# Fitting a helical minibinder to a Trichuris globin

How does a small helical protein grip a surface that mixes greasy patches with amides, hydroxyls and charges? It must cover the nonpolar atoms without stranding polar groups or crowding like charges together. That is the problem on this globin domain-containing protein from Trichuris, where the site spans several helices and a loop.

Target sequence: MVSIGVLKDHLSKCTLSMENGGQLFKHIFTANPELRRFYDVEDIDPDDTAKSRNIQQAGGSLLNSITYLVNQYDNERSFKQEIKEQICDFRERGIKLEDARKIKTGIIQFIKSKIGAQWSVKEEKEWELFFKRYYDAMKQHGLE

Starting binder, 78 residues: MSEEELSDEEIEEYVERFLEEEFEDFERELEEEASDEEKRDFIEFLRWLVSQIREKKNERRYYRMLFRTLYFYRIWRR

Structure prediction before any mutation:
Amino acid sequence: MVSIGVLKDHLSKCTLSMENGGQLFKHIFTANPELRRFYDVEDIDPDDTAKSRNIQQAGGSLLNSITYLVNQYDNERSFKQEIKEQICDFRERGIKLEDARKIKTGIIQFIKSKIGAQWSVKEEKEWELFFKRYYDAMKQHGLE
Amino acid sequence: MSEEELSDEEIEEYVERFLEEEFEDFERELEEEASDEEKRDFIEFLRWLVSQIREKKNERRYYRMLFRTLYFYRIWRR
Repeated sequence: MVSIGVLKDHLSKCTLSMENGGQLFKHIFTANPELRRFYDVEDIDPDDTAKSRNIQQAGGSLLNSITYLVNQYDNERSFKQEIKEQICDFRERGIKLEDARKIKTGIIQFIKSKIGAQWSVKEEKEWELFFKRYYDAMKQHGLE
Repeated sequence: MSEEELSDEEIEEYVERFLEEEFEDFERELEEEASDEEKRDFIEFLRWLVSQIREKKNERRYYRMLFRTLYFYRIWRR
């Protein structure tokens, strides 16, 4: 069982902004540089991608979606509908389930960077449980 | 929002009213506090969402995004 209150508290420190959008993808691309090809920045060092307006916008959108999924975690209809929206975005970019699974590490590292010293293995396990459901739902609703 | 789910039409109506009646004042208030870098970055994200709505591309998705962005800002910015 995921401790949703903990996840919500973490996300309250990850405000929806251009800077946080860029930093989110900086962590994603640092953890898995091969993902840059899906966002047309494969020739840009991960550290420098954070300044790209398109990356900042994509990151803000992703953070918006994750925040919504956490807030609607117990609302099966709303959670499912948002998962389907993310599947559509991933398909448009050519991202398959195998590729999408590589995004988790960077997201968790980004959140950890905002929490700082208060972060522990316990918090990390809560995010791992959230992402297990997240990817299970993507598979269930057709992301290959 | 967690206790009542608004329909897509209700969200769109809220956002249209916000853009018509409140956005300029909201933007001005945030700009007056723009010495805070975090608020500047938030304003830029809002402007981008507004521009997507005004260009009418994938309108429903951007209406939902703007609504959620405002909602989360208000509940986390006591």

All structures here are computed, and every verdict on binding is predicted from them rather than measured. Each design mutates the incumbent, the best binder so far, and is compared with it. Mutated residues always belong to the binder, and the partners they touch to the target.

## Helix 3 and the rim of the site

The first design is W76V, replacing a tryptophan that lies against the target's L11, S12 and T67. The model expects weaker binding, so the starting binder stays. Valine keeps no lasting contact, probably because it is too short to reach this patch. A new salt bridge from binder R61 to target E92 does not compensate.

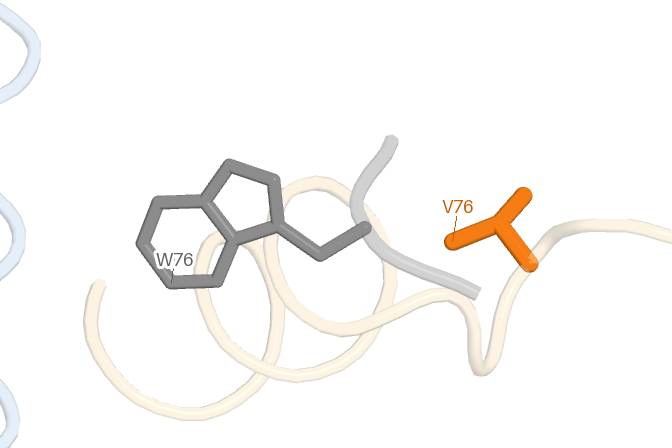
W76V, with the old binder overlaid on the new pose and no target residue near enough to draw; close-ups show old side chains in gray, new ones in orange and target residues in blue. Throughout, dashed lines are the polar contacts of just the one model drawn; the discussion ignores those that don't recur across predictions.

R61Y+W76T changes the same tryptophan and an arginine that only grazes the target's D89. Relative to the incumbent, it is predicted to bind worse, and it is dropped. No reliable pose emerges, so there are no contacts to interpret.

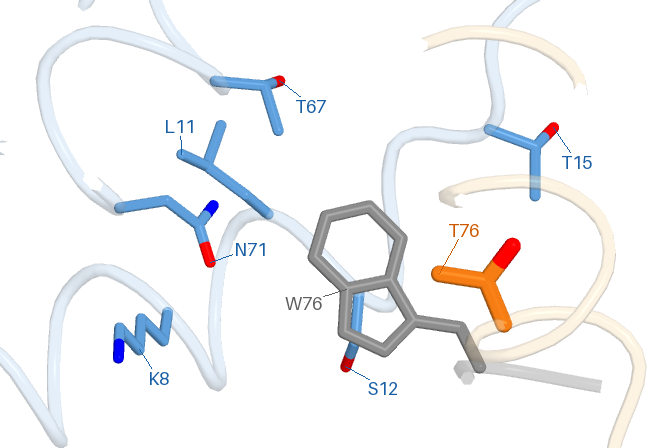
W76T beside target K8, L11, S12, T15, T67 and N71.

R61F changes only that arginine near D89. If tested, it is expected to fall behind the incumbent. Phenylalanine finds no stable partner, which suggests that a positive charge is useful beside this acidic rim even with little direct contact. The arginine stays.

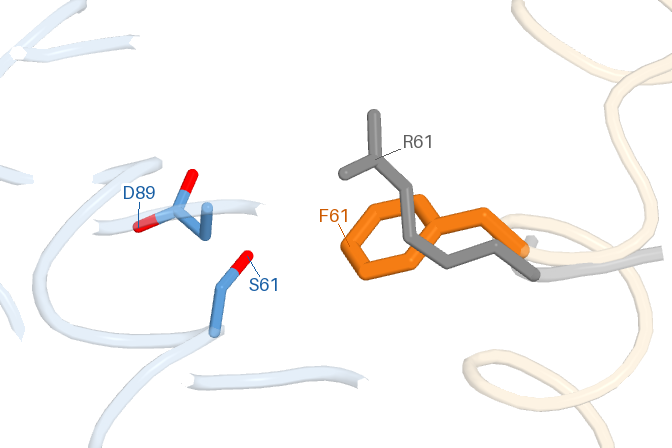
R61F with target S61 and D89.

## Helix 2 and the target's loop

D41E+F42L+F45V+F72Y spans both helices. D41 makes a backbone hydrogen bond with the target's M18 and sits against E19, while F42 brushes L16 and S17. F45 covers L16, S17, M18 and G60, and F72 rests on T67 and N71. Binding is predicted to be far worse, and the design is discarded. The pose is too uncertain to read. Shrinking F45 is a plausible cause, but the four mutations cannot be separated.

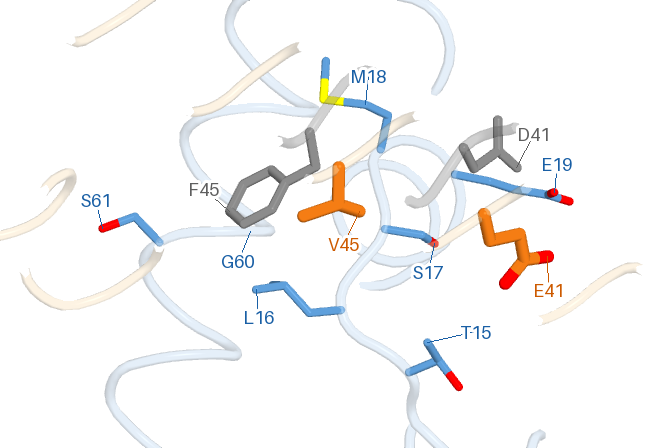
F45V and D41E with the target's T15 to E19 stretch, G60 and S61.

E3I+F45Y pairs that same phenylalanine with an N-terminal glutamate that has no regular partner. Here predicted binding improves, giving a new incumbent. Y45 keeps the ring's packing and adds hydrogen bonds to the target's G60 backbone and N64, while I3 settles on Y68 and N71. Binder W48 gains contact with target M18, though D41 loses its backbone bond. Either mutation could help, since one adds polar partners and the other covers an aromatic surface.

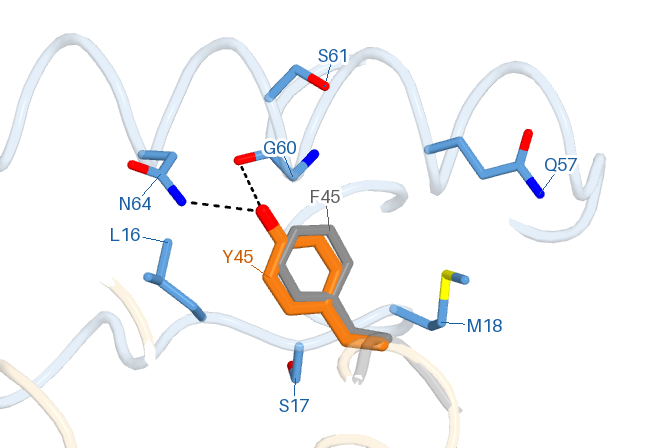
F45Y among target L16, S17, M18, Q57, G60, S61 and N64.

M65L replaces a helix 3 methionine that touches the target's S61 and N64. Predicted affinity declines, so the mutation is set aside. Leucine keeps its packing and backbone hydrogen bond with N64 but misses S61, perhaps because its branched chain has less reach. Elsewhere, binder E38 bonds to target T15 and D41 recovers its bond to M18.

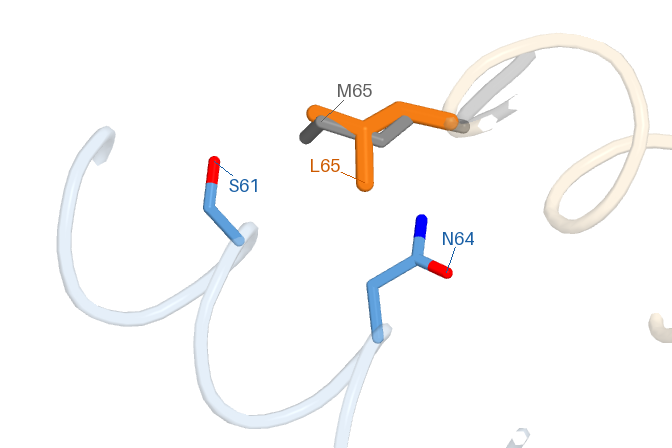
M65L beside target S61 and N64.

D41G removes the aspartate pressed against the target's like-charged E19. The model expects tighter binding, and this becomes the incumbent. G41 forms the backbone bond with M18, and binder E38 bonds to T15. Both bonds also appear with M65L, so relief of charge repulsion is the likelier explanation.

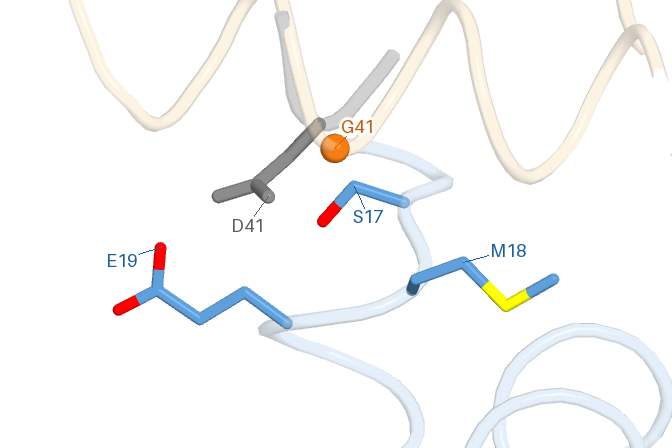
D41G beside target S17, M18 and E19.

E59N+M65L combines a loop position away from the target with the methionine on S61 and N64. It is predicted to bind about the same, and the incumbent holds. N59 makes no contact, and L65 again keeps only N64. Binder R68 gains packing on N64 while T69 loses target L16. The cost of leucine seems to depend on its context.

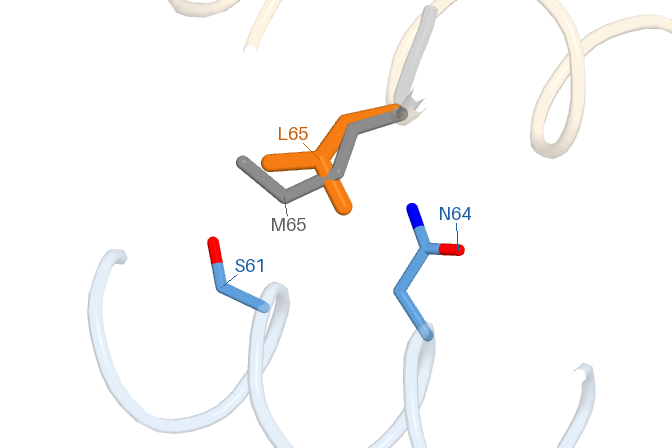
M65L with target S61 and N64.

In E37Y+E44Y+W48L+W76L, E37 starts near the target's E19 and E44 skims M18. W48 lies on M18 and Q57, hydrogen bonding to the latter, and W76 covers L11, S12 and T67. This design is expected to land far behind the incumbent and is rejected. Y37 meets E19 and Y44 meets M18, but L48 cannot bond to Q57 and L76 scarcely reaches S12. Losing two tryptophans probably outweighs the new packing.

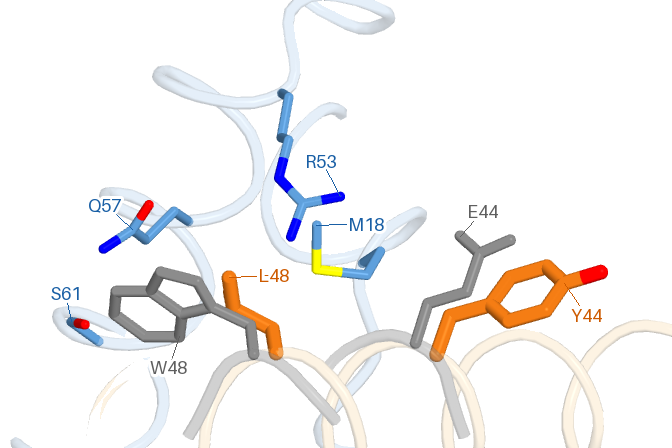
W48L and E44Y with target M18, R53, Q57 and S61.

## Around the target's L16 and N64

E37P+I53V+M65L+T69A alters the glutamate near the target's E19, an isoleucine outside the interface and the methionine on S61 and N64. It also replaces T69, which touches L16 and hydrogen bonds to N64. Its predicted binding is better, and all four mutations carry forward.

P37 and V53 make no contact, L65 holds N64, and A69 only brushes its former partners. Binder F42 now meets target L16, and binder R61 bonds to S65 and pairs with E82, although E38 loses T15. Removing another acid near E19 may help, but no mutation can claim the gain alone.

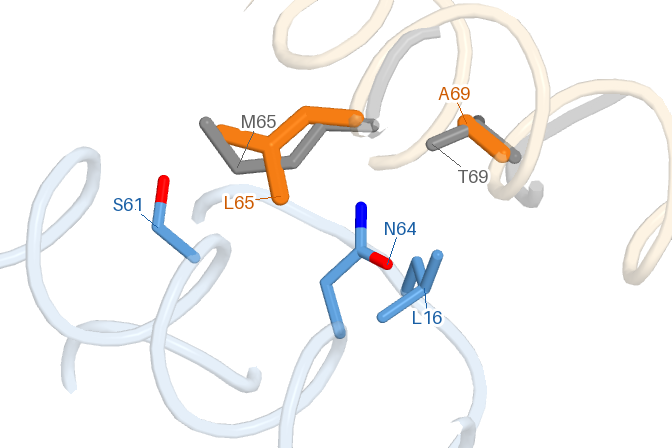
M65L and T69A with target L16, S61 and N64.

K57P+E59N changes two loop residues, neither in regular contact with the target. Predicted binding stays where it was, and neither is kept. Both positions remain off the interface. Binder E38 regains target T15 and binder R61 pairs with D89, without evident benefit.

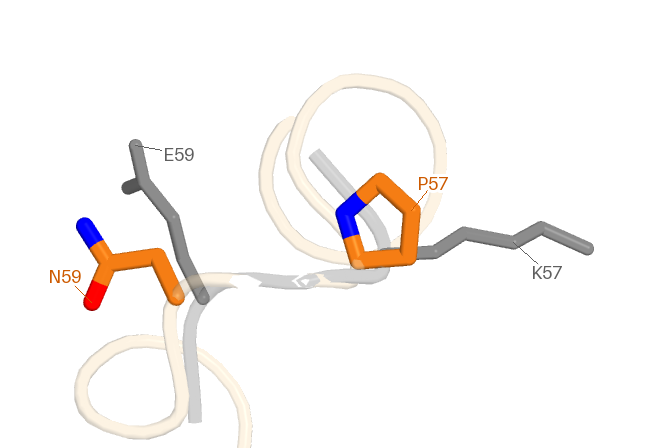
K57P and E59N, with no target residue near enough to draw.

Next comes E4M+E44R+Y45F+A69V. E4 grazes the target's Q72, N75 and S78, E44 forms a salt bridge with R53, Y45 bonds to G60 and N64, and A69 skims L16 and N64. Predicted affinity falls sharply, leaving the incumbent in place. M4 finds Y68 and Q72, R44 pairs with E19, and V69 meets L16. However, F45 lacks both hydroxyl bonds, and binder I3 and W48 lose target Y68 and M18 respectively. The new contacts seem poor substitutes.

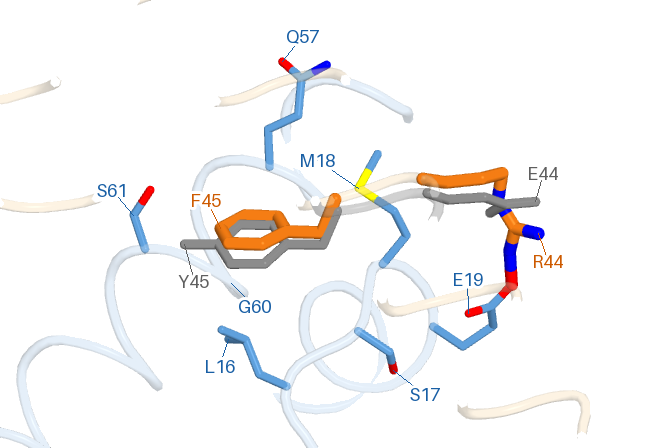
Y45F and E44R with the target's L16 to E19 stretch, Q57, G60 and S61.

Y45F+W76L removes that same hydroxyl along with the tryptophan, now on the target's S12 and T67. The model expects much weaker binding, so both originals stay. F45 still packs but loses its hydrogen bonds, and L76 merely grazes N71. Binder R61 also loses target S65 and E82, and F72 loses N71. Shrinking W76 is already unfavorable on its own, so the hydroxyl's share remains uncertain.

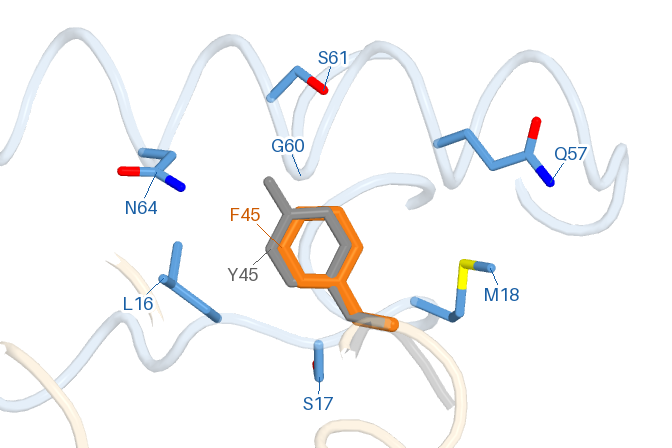
Y45F among target L16, S17, M18, Q57, G60, S61 and N64.

## The N-terminus and helix 3

I3L swaps the isoleucine on the target's Y68 and Q72 for its isomer. Its computed binding is about equal to the incumbent's, and I3 is retained. Leucine covers both residues plus N71, suggesting that either branching pattern suits this patch.

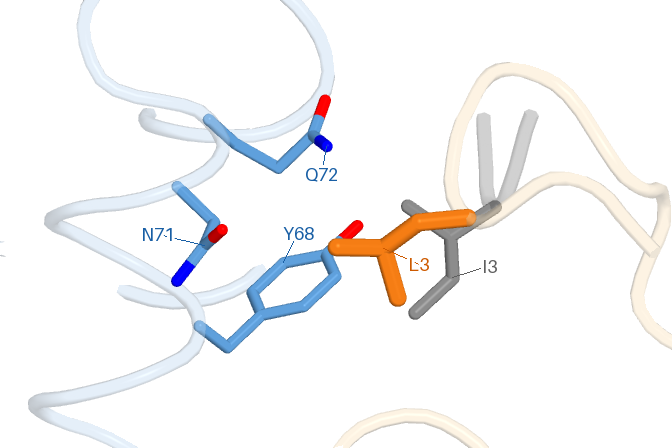
I3L against target Y68, N71 and Q72.

K39V+F67R+Y73W changes three residues with no consistent target contact. It is expected to come out ahead, and it becomes the incumbent. W73 reaches the target's T15, while V39 and R67 stay off the interface. The binder's first three residues gain hydrogen bonds with N71, though F42 loses its packing on L16. The larger ring may contribute, but its effect is not isolated.

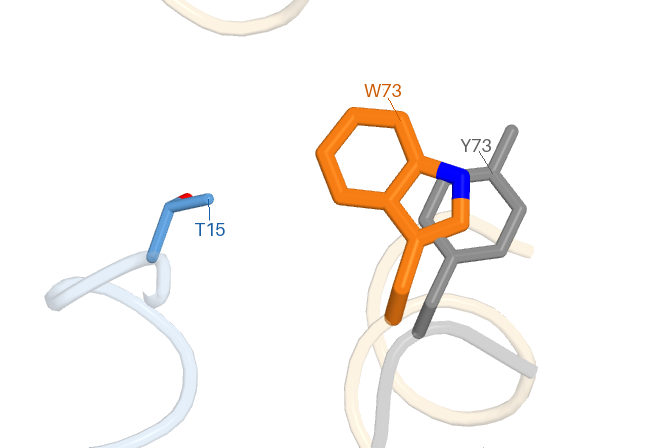
Y73W beside target T15.

In F42L+R68E+F72M, F42 starts in light contact with the target's T15, L16 and S17. R68 lies on N64 and Y68 and forms a salt bridge with E82, while F72 spans L16, T67, Y68 and N71. Predicted binding is far worse, and the design is dropped.

L42 remains marginal, E68 keeps Y68 and bonds to N71 but loses the salt bridge, and M72 retains only T67. The binder's N-terminus also loses some of its hold on N71 and Y68. Charge reversal near E82 and loss of a broad ring probably both hurt.

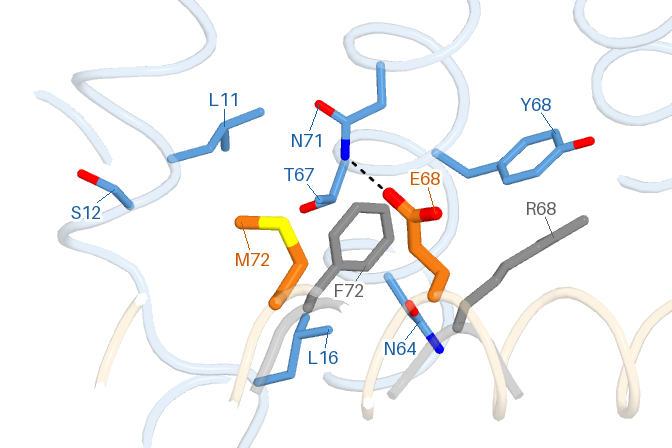
R68E and F72M among target L11, S12, L16, N64, T67, Y68 and N71.

## What this target asks of a binder

The best design carries E3I+E37P+K39V+D41G+F45Y+I53V+M65L+F67R+T69A+Y73W. It has a confidently modelled interface and is predicted to bind far better than the starting binder.

Its sequence: MSIEELSDEEIEEYVERFLEEEFEDFERELEEEASDPEVRGFIEYLRWLVSQVREKKNERRYYRLLRRALYFWRIWRR

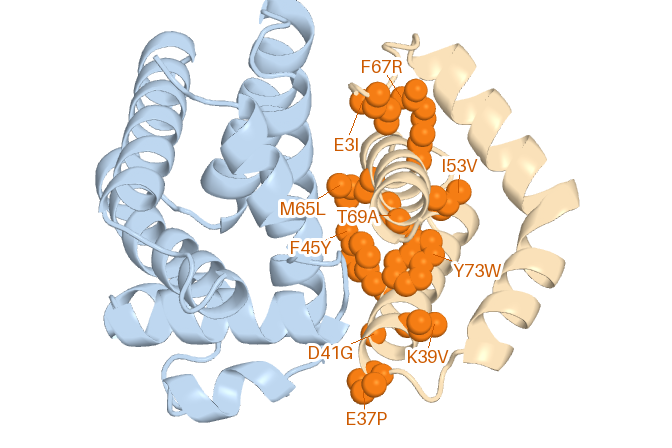
The whole final complex, with the target pale blue, the binder pale orange and side chains that differ from the start as orange spheres.

The predictions favor large aromatics across the binder's contact face. Y45 covers the target's loop and bonds to G60 and N64, W48 lies on M18 and Q57, F72 spans L16, T67, Y68 and N71, and W76 covers L11, S12 and T67. Of these, only W76 is supported by a single mutation. At the margins, W73 reaches T15, and either isoleucine or leucine at binder position 3 suits Y68.

They also favor glycine at binder position 41, beside the target's M18 and E19, and arginines at 61, 64 and 68, facing its acidic E82, E85 and D89. The changes to avoid are shrinking the aromatic anchors, removing positive charge from that rim and crowding the target's E19 with acidic side chains.